# Editing a nanobody against a family I36 peptidase inhibitor

The target was a family I36 peptidase inhibitor from Actinoplanes.

Target sequence: MRSKIRLRWLASPVVSLMCVAGIQAPAYAANDVVKCNLTPSGGPHCQTGTISPNSSGHWIRVYAVNVQYVAVRDSDTNVRVFYNAAGSVGPVAVYGLYGRYYASAARNGNSAGFVQICNYTDVHGEPCVVF

Starting nanobody, numbered sequentially rather than by an antibody scheme: QVQLQESGGGLVQPGGSLRLSCAASGSISSFLLMGWYRQAPGKQRELVAAIAIGGLTIYADSVKGRFTISRDNAKNTVYLQMNSLKPEDTAVYYCTALDLTTLDKYWGQGTQVTVSS

The two are predicted to dock like this:
């Protein structure tokens, strides 16, 4: 459950000054967004790539449009950290995340939909929603 | 082919209101998602609001509480009610839509909104 913390070293200003062999700073997640589309021609399910949570707040935002269901899972432990079956949801943040995550979704009938998850806000502080 | 046509832009004083409309025409299909982007001179285009076929809405934080998006599925039309307008809302507003089965994306030509004393 807590094994997703990539703590290889202690982060500190001293660690930055001591960028020598044997001293490790914590890994920070890059800003990222992953999406998967559902269309009648593309099959009944989709799965995104994986992302790390926001490095400061340990959250992932979820946005899903016209899906039968969406789930977000830890890619290593398979623990489900988010689920929704109401068709569309978000954007909504899931907090307390320390691993790597992917979203999966099922197509709603014979119509298109998508799911997106992301770990950052844009330069204006807005949710990282891709339309 | 699908065409999106915006209307309702114009010049308004700070604190005023405008209502934008965007109607789809041509080879009419249903839309998964309809919405509005805006672009001010020298800035990147940004999402303003979107509304999904099931009614889920999303707003940029900068417009929440002031703008309201709605759609009329029978007319394939989306509306943006803009209240309490500020000079920073000045931009070209673009309508956009995603096809319900293909996710093909369409853009309107844009309508100017200017908020000035």
């Amino acid at each position: 459950m807590r094994s997703k913390i990539r703590l290889r070293w202690l982060a500190s200003p001293v660690v930055s000054l001591m960028c020598v062999a044997g001293i490790q700073a914590p890994a920070y997640a890059a800003n990222d967004v992953v999406k998967c589309n559902l269309t009648p021609s593309g099959g009944p399910h989709c799965q995104t790539g994986t992302i790390s949570p926001n490095s400061s707040g340990h959250w992932i935002r979820v946005y899903a449009v016209n899906v039968q269901y969406v789930a977000v899972r830890d890619s290593d432990t398979n623990v489900r950290v988010f689920y929704n079956a109401a068709g569309s949801v978000g954007p909504v943040a899931v907090y307390g995340l320390y691993g790597r995550y992917y979203a999966s979704a099922a197509r709603n009938g014979n119509s298109a939909g998508f799911v997106q998850i992301c770990n950052y806000t844009d330069v204006h502080g807005e949710p990282c929603v891709v339309f | 082919q699908v065409q999106l046509q915006e209307s309702g832009g114009g010049l308004v004083q700070p604190g005023g209101s405008l209502r934008l409309s965007c109607a789809a025409s041509g080879s009419i299909s249903s839309f998964l998602l309809m919405g509005w982007y805006r672009q001010a001179p020298g800035k990147q285009r940004e999402l303003v609001a979107a509304i999904a076929i099931g009614g889920l809405t999303i707003y940029a934080d900068s417009v929440k509480g002031r703008f309201t998006i709605s759609r009329d599925n029978a007319k394939n039309t989306v509306y943006l009610q803009m209240n309490s307008l500020k000079p920073e809302d000045t931009a070209v507003y673009y309508c956009t839509a995603l096809d319900l089965t293909t996710l093909d994306k369409y853009w309107g030509q844009g309508t100017q909104v200017t908020v000035s004393s």

None of these binders was made or assayed, so every structure and outcome described here is a prediction.

## Round 1: T101Y

In the binder's CDR3, T101 lay against target P40. Tyrosine in its place was predicted to boost binding, and this variant became the baseline. Y101 rested on target N110 and S111 instead, probably because the longer, flat side chain could cover more of that loop.

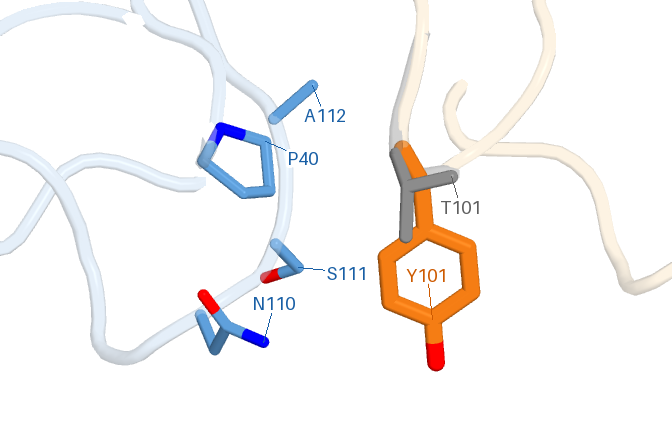
T101Y near target P40 and N110–A112, with the old side chain gray, the new one orange and target residues blue. In every panel, a dashed line is a polar contact in that particular model; the description keeps to bonds found in a majority of the models.

## Round 2: L100N

The neighboring binder residue, L100, touched target S111 and made a backbone-to-backbone hydrogen bond with A112. Asparagine was predicted to be tolerated, with no gain, so the baseline stayed. N100 lost the S111 contact but kept the bond, suggesting that the main chain mattered more here than the side chain.

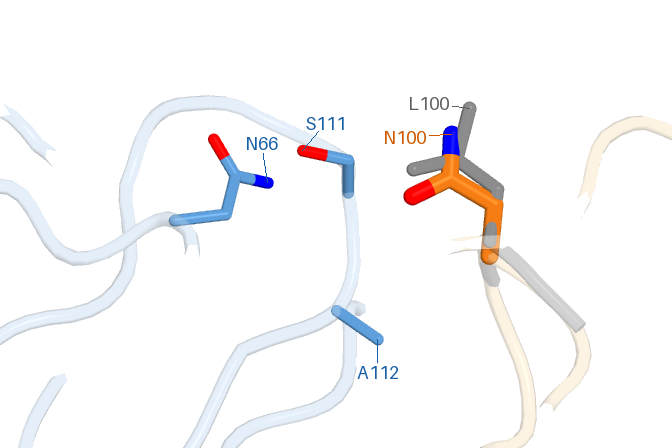
L100N beside target N66, S111 and A112.

## Round 3: L56Y/I58R/L100S

In the binder's CDR2, L56 covered target S88 and V89, while I58 met Y63, P91 and V129. CDR3's L100 still held target S111 and A112. Together the edits were superior by the score, and all three entered the baseline.

Y56 kept its packing and added a hydrogen bond to the target's G90 backbone. R58 stayed on Y63 and P91 and hydrogen-bonded to the V129 backbone, while S100 preserved the A112 bond. Binder framework residues Q44 and E46 also gained contacts in the target's V123–H124 stretch. The added polar contacts may have helped, but this round could not apportion credit.

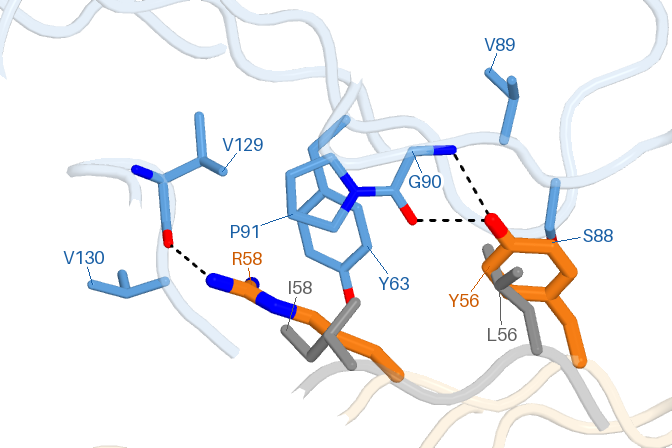
L56Y and I58R with target Y63, S88–P91 and V129.

## Round 4: A52L/I53L/S100A

Binder A52, in CDR2, grazed target V65 and S88, and I53 leaned on N66. S100 supplied the backbone bond to target A112. The combination was predicted to be severely damaging and was dropped. The variant had no reliable placement on the target, leaving no contacts to show which edit was responsible.

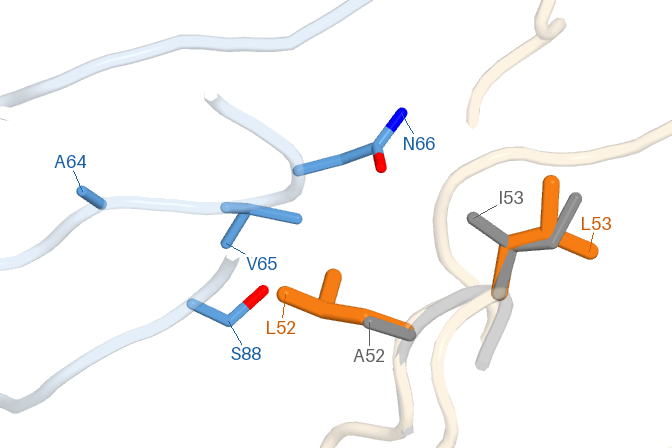
A52L and I53L, laid onto the baseline's pose, near target V65, N66 and S88.

## Round 5: R58I

This edit returned binder position 58 to isoleucine, replacing the arginine that touched target Y63 and P91 and bonded to the V129 backbone. The reversion was inferior by the score, so R58 remained. I58 kept both packing contacts but lost the hydrogen bond. The site appeared to reward arginine's pairing of a greasy stem with a polar tip.

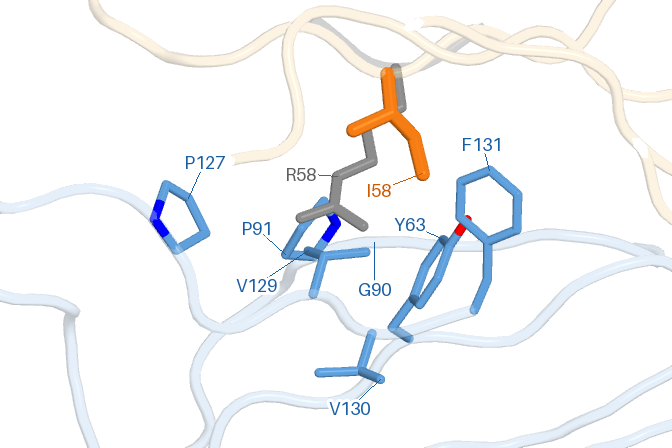
R58I among target Y63, P91, P127, V129 and F131.

## Round 6: T96W

Binder T96, at the base of CDR3, touched F131, the last residue of the target sequence. Tryptophan was predicted to be advantageous and joined the baseline. W96 had the same partner, but its broad ring probably covered the phenylalanine more fully. Elsewhere, binder L47 gained contact with target V129, Y56 with G90, and Y101 with P40.

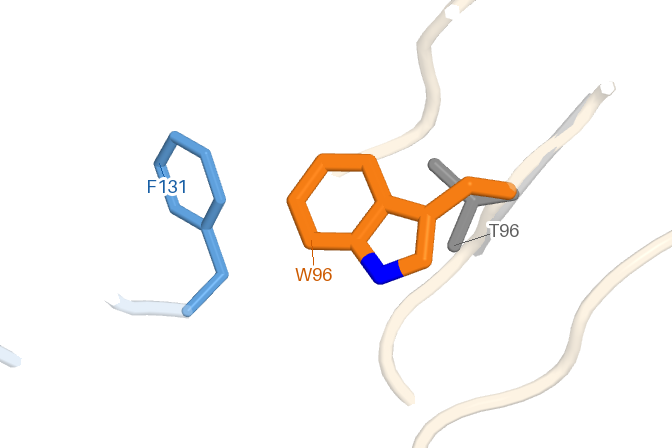
T96W beside target F131.

## Round 7: A52L

Binder A52, which only brushed target V65, now became leucine on its own. This was predicted to diminish binding sharply, and alanine stayed. The binding pose was again uncertain. A plausible reason was that leucine did not fit the space beside V65, which could also have accounted for round 4. Sparse contact did not necessarily mean spare room.

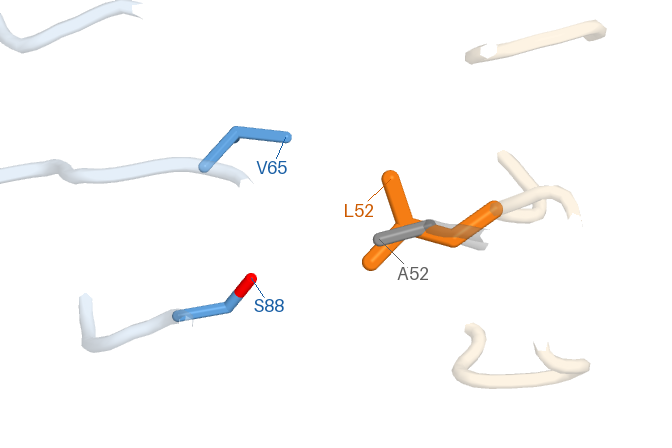
A52L next to target V65 and S88.

## Round 8: L32K

In CDR1, binder L32 nestled among target V65, N66, A112 and F114. With lysine there, the design was far inferior by the score and was set aside. No dependable pose emerged. Placing a charge in this largely nonpolar patch would likely have stripped it of water without offering an acidic partner.

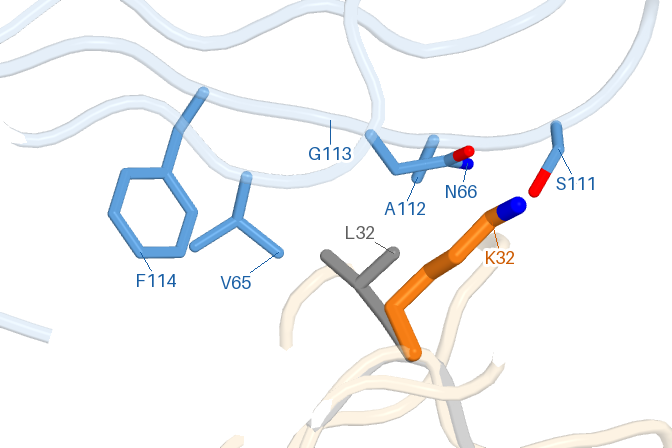
L32K, laid onto the baseline's pose, among target V65, N66, A112 and F114.

## Round 9: Y59K

Binder Y59, at the end of CDR2, made only glancing contact with target E126. Lysine was predicted to leave binding about unchanged, and the baseline kept tyrosine. K59 was just as marginal and formed no salt bridge. The opposite charges were presumably too loosely associated to matter.

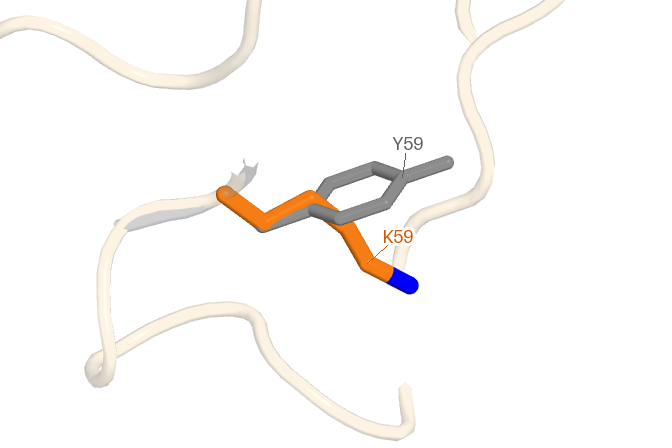
Y59K, with no target residue close enough to be drawn.

## Round 10: R58G

In the current baseline, binder R58 lay on target Y63 and P91, formed a salt bridge with E126, and hydrogen-bonded to the backbone of P127 and C128. Glycine was predicted to be highly damaging and was not adopted. G58 had no lasting target contact, and the binder's L32–A112, Y37–F131 and Q44–V123 contacts also disappeared. Isoleucine had at least preserved the packing, which may explain why its penalty was smaller.

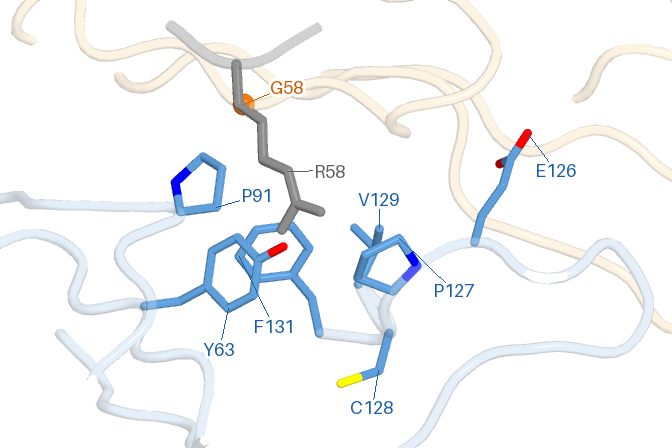
R58G with target Y63, P91 and E126–V129.

## Round 11: R58F/Y59H/L98V

Binder R58 linked target Y63 and P91 to the E126–C128 loop, Y59 skimmed E126, and CDR3's L98 pressed on F131. The triple edit was predicted to diminish binding, so the baseline stood.

F58 touched target Y63, V65, G90 and F131 but made none of arginine's polar bonds. Neither H59 nor V98 held a steady contact, although binder D61 gained a salt bridge to target R61. Losing arginine fitted the earlier results, but the other edits could have contributed.

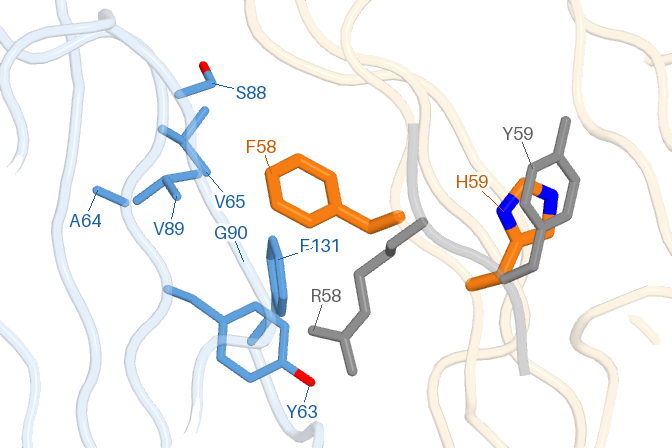
R58F and Y59H near target Y63, V65, G90 and F131.

## Round 12: L33F

Binder L33, in CDR1, contacted two target phenylalanines, F114 and F131. A phenylalanine at this position was predicted to weaken binding greatly, and leucine was retained. The complex could not be modelled with confidence. Since both residues are hydrophobic, shape was the likelier problem: the rigid ring may have crowded its neighbors.

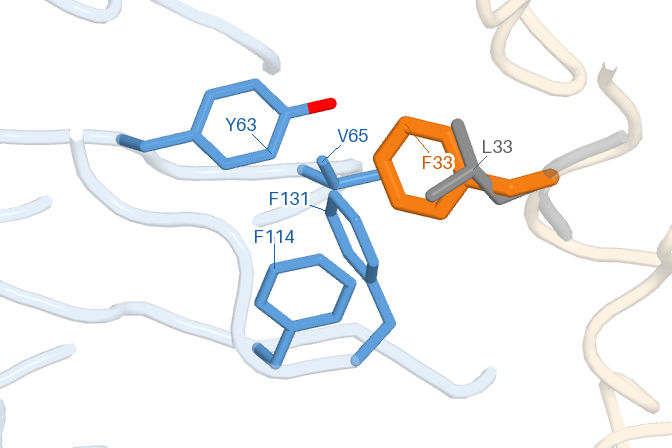
L33F, laid onto the baseline's pose, near target Y63, V65, F114 and F131.

## Round 13: Y56R

Binder Y56 lay along target S88, V89 and G90 and bonded to the G90 backbone. Arginine came out far inferior by the score and was discarded. R56 still touched S88 and V89 but lost G90, while binder R58 lost its salt bridge to target E126. A positive charge may have suited this uncharged loop poorly, or unsettled the nearby arginine.

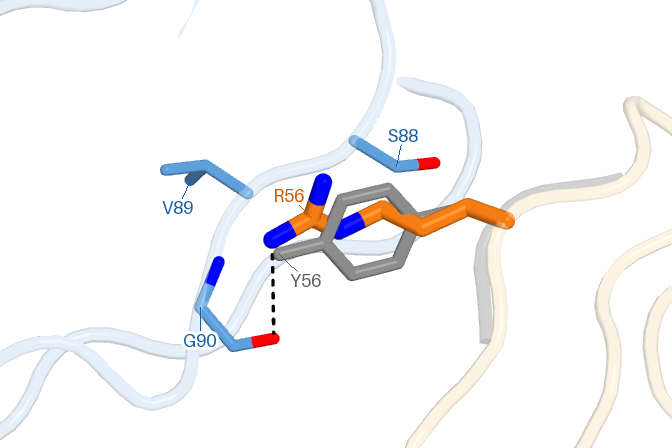
Y56R along target S88, V89 and G90.

## Round 14: L32V/L98I/K105F

Binder L32 touched target V65, N66, A112 and F114. In CDR3, L98 and K105 both met target F131, with K105 also bonding to its backbone. The set was predicted to be damaging, and none of it was carried forward.

The shorter V32 reached only N66. I98 and F105 both stayed on F131, but the hydrogen bond was gone. Either the thinner packing or the missing bond could have explained the decline.

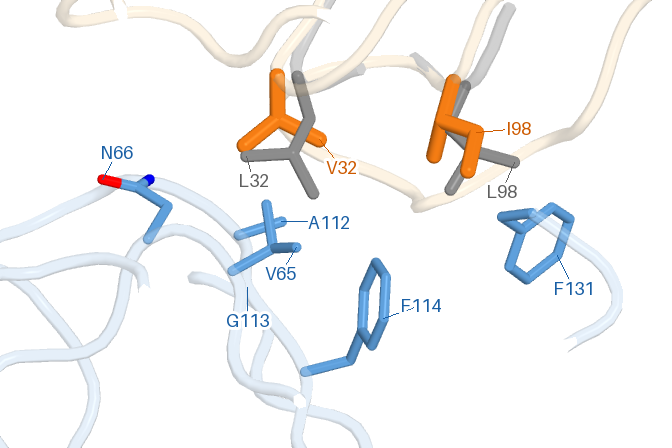
L32V and L98I with target V65, N66, A112, F114 and F131.

## Round 15: Y56L

This edit restored the binder's original leucine in place of Y56, which spanned target S88–G90 and bonded to G90. The change was predicted to be tolerated, with about equal binding, so the baseline kept tyrosine. L56 held S88 and V89 but gave up G90. The G90 bond therefore seemed dispensable, making arginine's charge a likelier cause of the round 13 result than the loss of that bond.

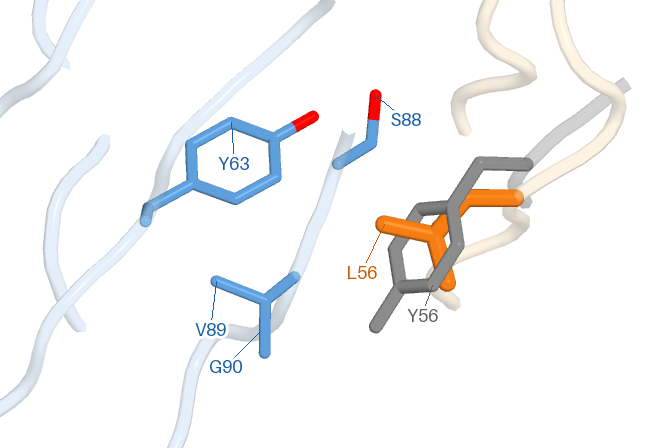
Y56L beside target Y63 and S88–G90.

## The final design

The best design was the round 6 baseline, L56Y/I58R/T96W/L100S/T101Y. It was far superior to the starting nanobody by the score, and its interface was predicted with confidence.

Final sequence: QVQLQESGGGLVQPGGSLRLSCAASGSISSFLLMGWYRQAPGKQRELVAAIAIGGYTRYADSVKGRFTISRDNAKNTVYLQMNSLKPEDTAVYYCWALDSYTLDKYWGQGTQVTVSS

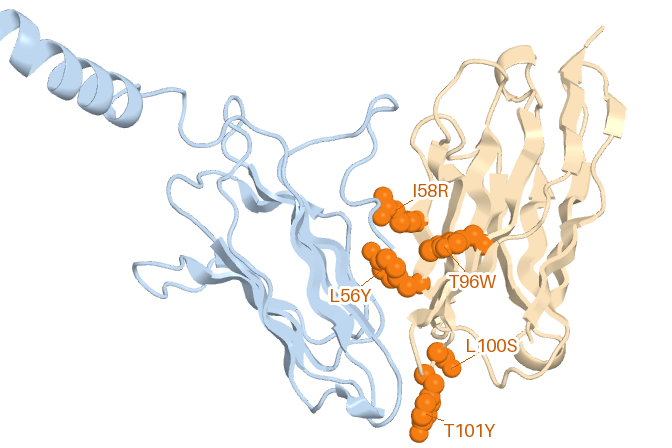
The final complex, with the target pale blue, the binder pale orange and the side chains that differ from the start as orange spheres.

## What this target wants from a binder

The predictions favored a hydrophobic enclosure around target F131, built from binder L33, Y37, L47, W96 and L98, with K105 bonding to its backbone. Tryptophan was preferred to threonine at 96. Binder L32 covered the adjoining target patch of V65, N66, A112 and F114.

At binder position 58 they favored arginine, which could both pack on target Y63 and P91 and make polar bonds to the E126–C128 loop. Position 56 accepted an uncharged side chain, leucine or tyrosine, and position 101 preferred tyrosine to threonine. Position 100 worked through its backbone and appeared to accept leucine, asparagine or serine. Binder L103 and framework residues Q44–E46 extended the interface but were never varied.

The changes to avoid, by these predictions, were positive charge at binder positions 32 and 56, extra bulk at 33 and 52, and the loss of arginine at 58.